# Mutations in a minibinder modelled against p-hydroxyphenylacetate hydroxylase

This site on p-hydroxyphenylacetate hydroxylase posed a mixed chemical problem: a helical binder had to cover aromatic and aliphatic side chains while accommodating the basic residues and backbone polar groups among them. All structures and binding outcomes described here were computed, not measured in an assay.

Target sequence: MKQANPLLEKLQTILPTIAKNAAQAEQDRTPPEENIRLLKEIGFFRAFQPKAYGGSEISLPEFADCVAALAGACGGTAWGASLLATHNHQMAMFSKQAQDEFWGDYADATASSSIAPFGKIEETEGGVIFNGDMRWSSGCDHADWAILGFNRFDEDGNKVYCFGVVPRQQYKIVDDWYAAGMKSSGTKTLELRDVFIPEHRIETAKGMMEGYSAGFDLYPDSDIYYTPYRPYFACGFAAIS

Starting binder, 78 residues: SSEEDEIAAEFVAYEMVEVIGFKNPEEAKEQVKEILIFAAEEGIDISEVAEIIVELGKKYNLDEIVEIVKEEIKKMKQ

Predicted structure:
Amino acid sequence: MKQANPLLEKLQTILPTIAKNAAQAEQDRTPPEENIRLLKEIGFFRAFQPKAYGGSEISLPEFADCVAALAGACGGTAWGASLLATHNHQMAMFSKQAQDEFWGDYADATASSSIAPFGKIEETEGGVIFNGDMRWSSGCDHADWAILGFNRFDEDGNKVYCFGVVPRQQYKIVDDWYAAGMKSSGTKTLELRDVFIPEHRIETAKGMMEGYSAGFDLYPDSDIYYTPYRPYFACGFAAIS
Amino acid sequence: SSEEDEIAAEFVAYEMVEVIGFKNPEEAKEQVKEILIFAAEEGIDISEVAEIIVELGKKYNLDEIVEIVKEEIKKMKQ
């Protein structure tokens, strides 16, 4: 029996407006505010948010069908919005404290990312001091937080690939249009200077990929959090195929 | 640490797909070159990044992206 896809049904009602806005998305060099507002209203960004914060926790195939439909209306909106939505799966892998800070005051919060480990850190009491020009962050104009990649080193000098999450107020968005290429996706650079990231907002990439991050076991009854983040990252690729 | 470098290579490959998939060919080539330089500086095996890009290209029909990455890696080795 074919499973219903309520999010896809809601999405279909707004696709004509998103398609009409496609030229504006190119002109604005970011997904239009109206497109993001409509997607929020139907719960698109709640797809991979934990139910504890009001999320719907839909399946990966259900979401992939939504991304494909959205891409038919506007490729840049589909790419930017799908990454914002899939980052909420990644956010659920962070500590409970980080998730409370992320969704506690604004349940529709999303994060952009620049996850390659190009950030530079100095160890400090309680966390790290982060510096970087973190490039290729799609949808960042509409995100409330950013997920950032960097390397740490353990006591033996072994590299530890990490993600840290920071609120919007701690970074500057630099519109490097000539570097972004795909205007409607809103892919830009995040500038961070001397930003403190506390330990509870840091996770290892290995922990997220292998299911032992601080947040991984918080939702044992969920259908979507027993899987590592890796497959969810790839949902955005539907927008470009 | 070997596992760390493999995981990092995978995420660098995902970042490259984003860069290449939404840029004109000339901008994509410059960005790929820059990403590869940064990756090499961080100790990431760029040949492994290329292998992952090939796999992603087959899975998602991204042959043009794969060729750009292969070309830029070849240039870096000259």

The starting binder met the target mainly through helices 1 and 2. Each trial was compared with the parent sequence, the best design at that point, and mutations were carried forward only where stated.

## Trial 1. F22W+E27D

According to the structural model, F22W+E27D left binding essentially unaffected. At binder position 22 in helix 1, phenylalanine had only grazed the target, whereas the larger indole lay against target W79 and I240. Position 27 in helix 2 remained marginal with either acid. The added hydrophobic contact brought no evident benefit.

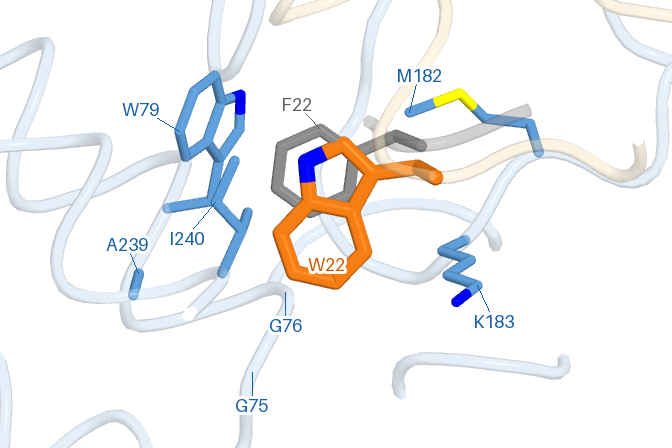
F22W is shown near target W79, M182 and I240, with the old side chain in gray, the new one in orange and target residues in blue. These views use one predicted model apiece and draw its polar contacts as dashes; the text counts only contacts that most of the models share.

## Trial 2. K23M+N24D

The K23M+N24D variant was predicted to bind more tightly than the parent sequence, and it was carried forward. In the loop after helix 1, binder K23 had skimmed target A180 and G181, while methionine rested on target W177. A flexible, uncharged side chain plausibly suited that aromatic surface better. Neither residue at binder position 24 made steady contact at this stage, and the two contributions were not separated.

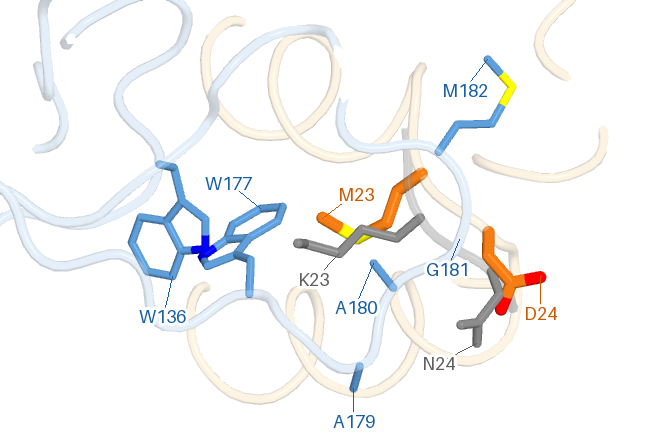
K23M+N24D is shown with target W136, W177, A180 and G181.

## Trial 3. V19A+F38L

Given V19A+F38L, the binder was expected to bind better, and both mutations were retained. Alanine at position 19 in helix 1 kept the valine's contact with target W136 but lost that with W177. Leucine at position 38 in helix 2 met target F118 and W136, as phenylalanine had. Smaller side chains may have let the helices settle around the tryptophan, although the contacts alone did not explain the gain.

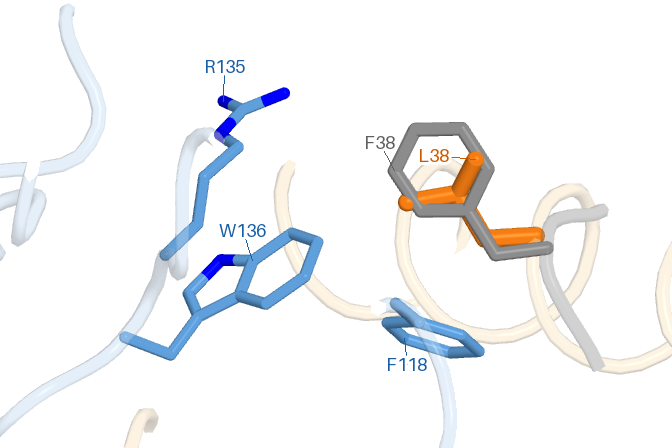
F38L is shown with target F118, R135 and W136.

## Trial 4. A8Q+Y14S

The model indicated little change in binding with A8Q+Y14S, both in helix 1. Binder Q8 preserved the alanine's contacts with target P117 and Y161 and added a hydrogen bond to target N151. Binder Y14 had leaned on target P231 and C235; serine instead bonded to the P231 backbone and touched Y232. Losses elsewhere, including binder E42 against target F118, may have offset these new bonds.

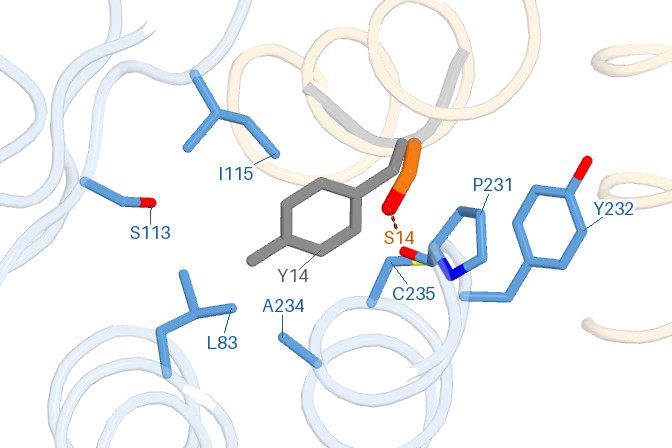
Y14S is shown with target P231, Y232 and C235.

## Trial 5. E18V+M23T

The E18V+M23T variant was computed to bind about as tightly as the parent sequence. Binder E18 in helix 1 had contacted target L83 and made a backbone hydrogen bond with S138, whereas valine sat against target W79. Binder M23 by now lay on target T187, a contact the shorter threonine lost. The new nonpolar contact may have compensated, or neither mutation mattered much.

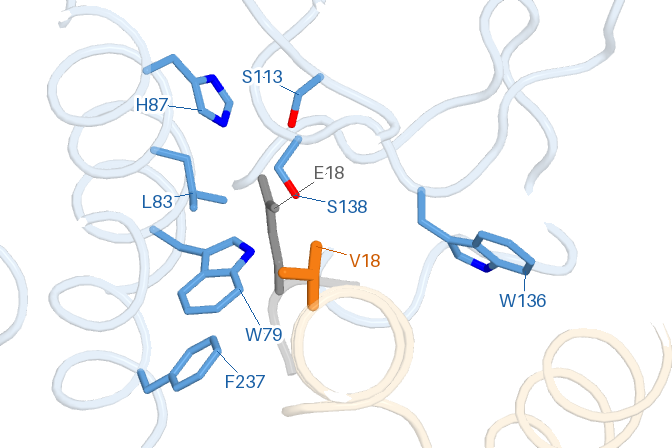
E18V is shown with target W79, L83 and S138.

## Trial 6. I7G+F11M

With I7G+F11M, the binder was predicted to bind worse. Binder I7 in helix 1 had spanned target Y161, A205, K206 and M209, but glycine only brushed Y161. One turn along, methionine kept the phenylalanine's contacts with target I115, Y161, F163, M209 and Y229, losing P231. Lost nonpolar coverage and glycine's poor helix propensity were both plausible causes.

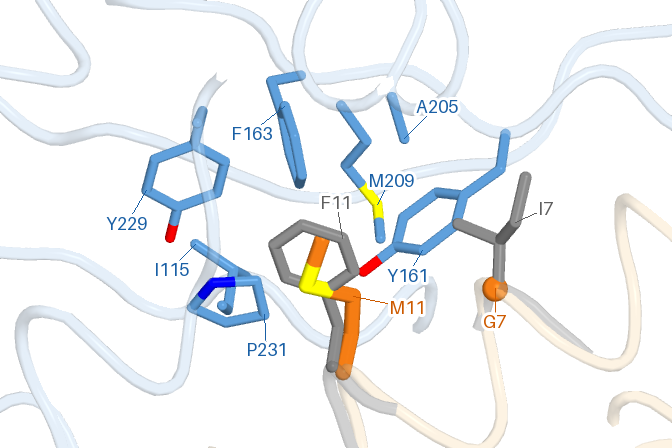
I7G+F11M is shown with target I115, Y161, F163, M209 and P231.

## Trial 7. Y14S+Q31S

In the structural model, Y14S+Q31S increased binding, and this variant became the parent sequence. Binder S14 again hydrogen-bonded to the target P231 backbone and touched Y232, which also gained a hydrogen bond from binder E10. In helix 2, S31 preserved the glutamine's hydrogen bond to target W136 and also fitted against that residue, as did binder M16. Short hydroxyl side chains may have allowed a closer approach. Because Y14S had been neutral alongside A8Q, its own contribution remained uncertain.

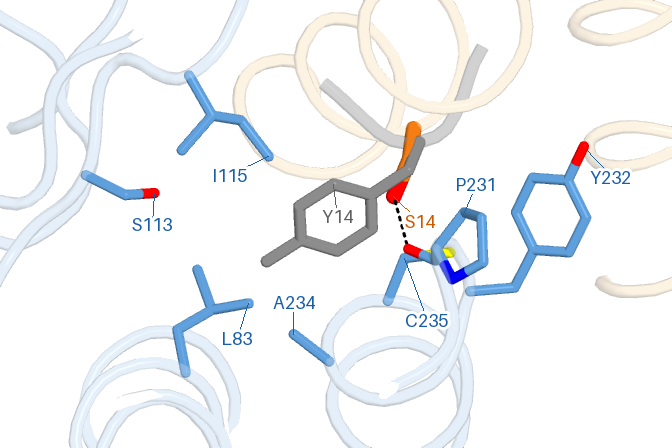
Y14S is shown with target I115, P231, Y232 and C235.

## Trial 8. M23E+S31K

The M23E+S31K variant was predicted to bind less tightly than the parent sequence. Glutamate in the binder loop lost the methionine's contact with target T187. Binder K31 still touched target W136 but lacked the serine's hydrogen bond, consistent with lysine's inability to accept one. Binder M16 also left W136, suggesting a looser fit around the indole.

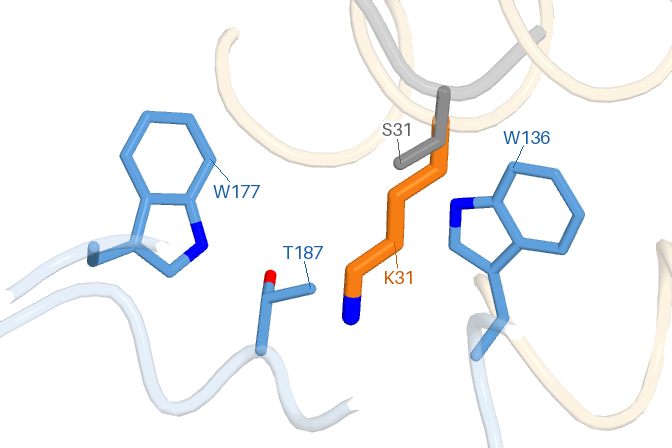
S31K is shown with target W136, W177 and T187.

## Trial 9. F11D+A19V

Carrying F11D+A19V, the binder was expected to bind worse. Binder D11 hydrogen-bonded to target Y161 and Y229 and formed a salt bridge with R230, but gave up the ring's contacts with F163, M209 and P231. Restoring valine at binder position 19 kept target W136 and lost T187. The pose also shifted, and the new polar interactions apparently did not repay the lost coverage.

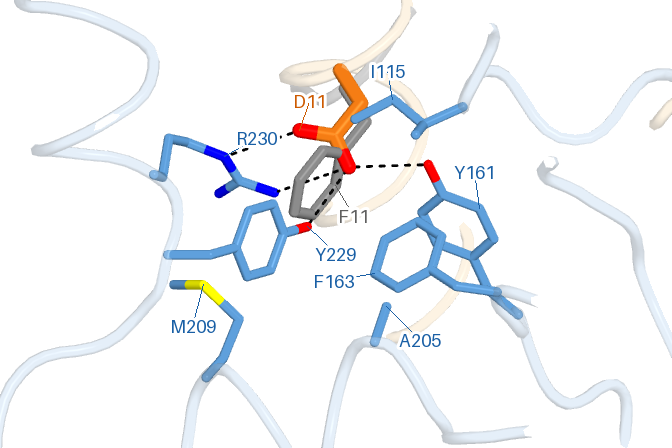
F11D is shown with target Y161, F163, M209, Y229 and R230.

## Trial 10. E10Q+F11E

According to the model, E10Q+F11E left binding about the same. Binder Q10 stayed against target P231 and Y232 but lost the glutamate's hydrogen bond to Y232. Binder E11 retained the phenylalanine's partners except target M209 and hydrogen-bonded to Y229. Glutamate's extra methylene may have preserved contacts with target F163 and P231 that aspartate had lost. An aromatic ring therefore appeared dispensable here, at least alongside Q10.

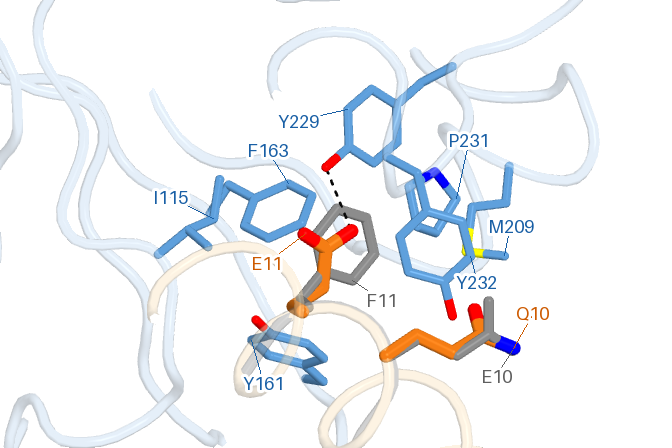
E10Q+F11E is shown with target F163, Y229, P231 and Y232.

## Trial 11. I7F+L38I

The I7F+L38I variant was computed to bind more weakly than the parent sequence. Binder F7 met the same target residues as isoleucine had, Y161, K206 and M209, though neighbouring binder E3 lost its close contact with K206. Binder I38 kept target F118 but no longer reached W136. Crowding by the ring, the shorter reach of a β-branched side chain, or both could have been responsible.

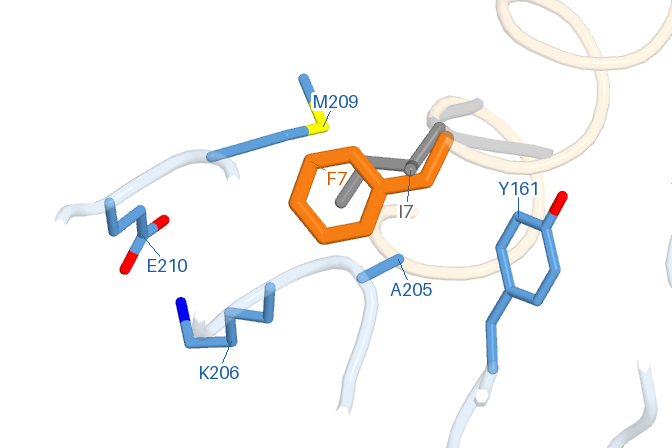
I7F is shown with target Y161, K206 and M209.

## Trial 12. E4R+E15P

Given E4R+E15P, the binder was predicted to bind far worse. Binder E4 had touched target V160 and hydrogen-bonded to the Y161 backbone, while binder E15 had touched target S114 and bonded to the backbone of I115 and A116. The variant could not be placed reliably, so its contacts were unknown. Neither replacement could mimic a carboxylate, and proline probably also distorted helix 1.

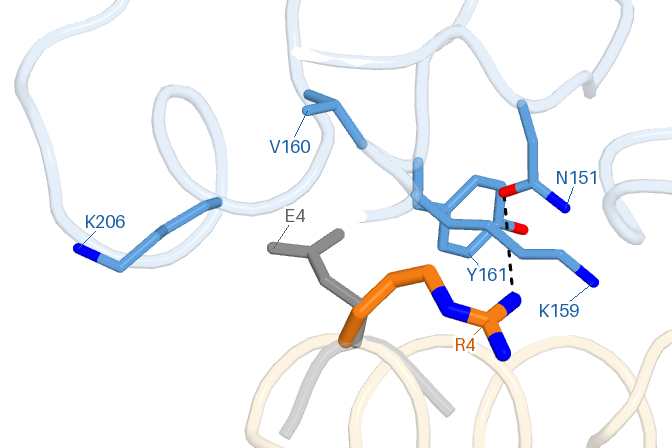
E4R is shown with target K159, V160 and Y161.

## Trial 13. E4R+E18K

In the structural model, E4R+E18K decreased binding sharply. Binder R4 exchanged the glutamate's hold on target V160 and Y161 for contact with N158 and K159, including a bond to the K159 backbone. Binder D5 lost its salt bridge with that lysine. Binder K18 stayed against target L83, traded C235 for A234, and hydrogen-bonded to H87 and S113. Positive charge may have been unfavorable at either position, and E4R was never tested alone.

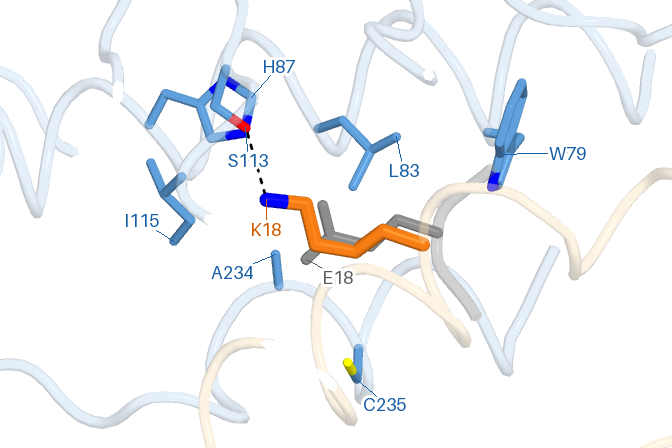
E18K is shown with target L83, H87, S113 and A234.

## Trial 14. M23A+E26Y

The M23A+E26Y variant was predicted to bind less tightly than the parent sequence. Alanine in the binder loop lost target T187, and neighbouring binder F22 lost target S138 and G186, as had happened with M23E+S31K. In helix 2, binder E26 had grazed target W177, and tyrosine found no steady partner. Methionine may have helped seat the loop, although its loss had been tolerated alongside E18V.

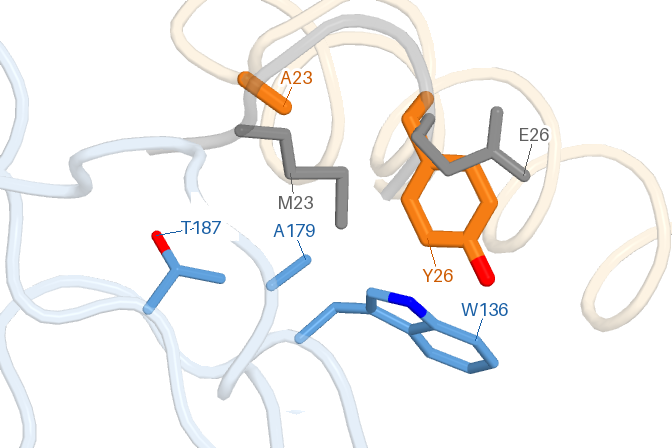
M23A+E26Y is shown with target W136, A179 and T187.

## Trial 15. E15I+L56F

With E15I+L56F, the binder was expected to bind far worse. Binder I15 lay against target I115 and A116 but could not reproduce the glutamate's hydrogen bonds to their backbone, probably leaving polar groups covered without partners. In helix 3, binder F56 kept the leucine's contact with target Y232 and added C235, while binder E10 lost its hold on Y232. Either mutation could have contributed.

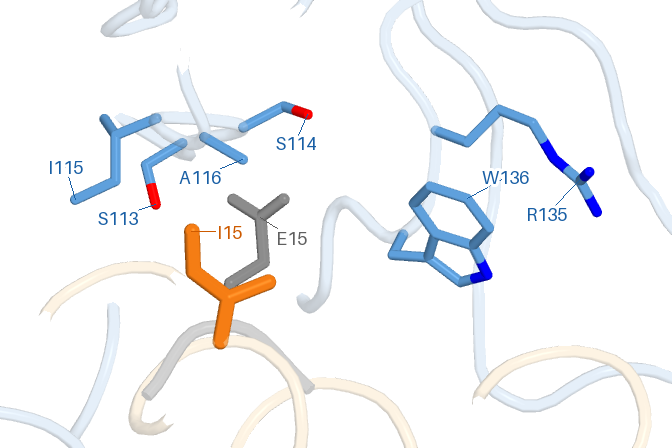
E15I is shown with target S114, I115 and A116.

## The final design and what the predictions favored

The best design came from trial 7 and carried Y14S+V19A+K23M+N24D+Q31S+F38L. It was predicted to bind far better than the starting binder, with a confidently modelled interface.

Final binder: SSEEDEIAAEFVASEMVEAIGFMDPEEAKESVKEILILAAEEGIDISEVAEIIVELGKKYNLDEIVEIVKEEIKKMKQ

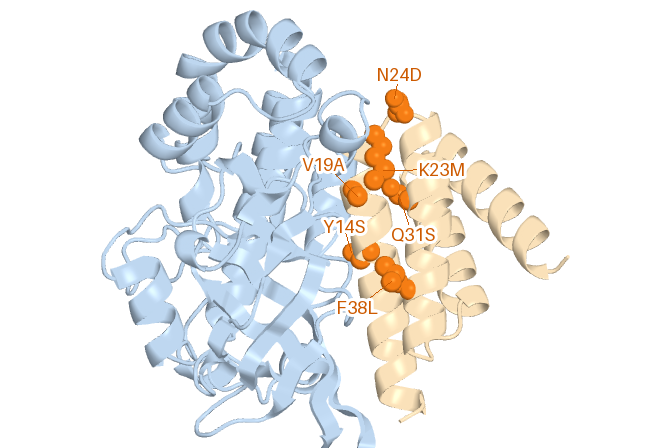
The final complex is shown with the target in pale blue, the binder in pale orange and side chains that differ from the start as orange spheres.

Since mutations came in pairs, the preferences at single positions remained inferences. The predictions favored glutamate at binder positions 4 and 15, each bonded to target backbone; every variant that replaced either fared far worse. Binder position 7 suited isoleucine against target Y161 and M209, and position 11 suited phenylalanine or glutamate, both of which reached target F163 and P231.

Around target W136, the favored binder side chains were compact: alanine at 19, serine at 31 and leucine at 38. Serine at binder position 14 complemented target P231 and Y232, and methionine at 23 lay on target T187. Binder acids met the target's bases, with E3 at K206, D5 at K159, D24 and E27 at R29, E34 at R135 and E42 at K120.

The predictions argued against introducing basic residues at binder positions 4, 18 and 31, placing glycine or proline within helix 1, and adding aromatic bulk merely to gain contact.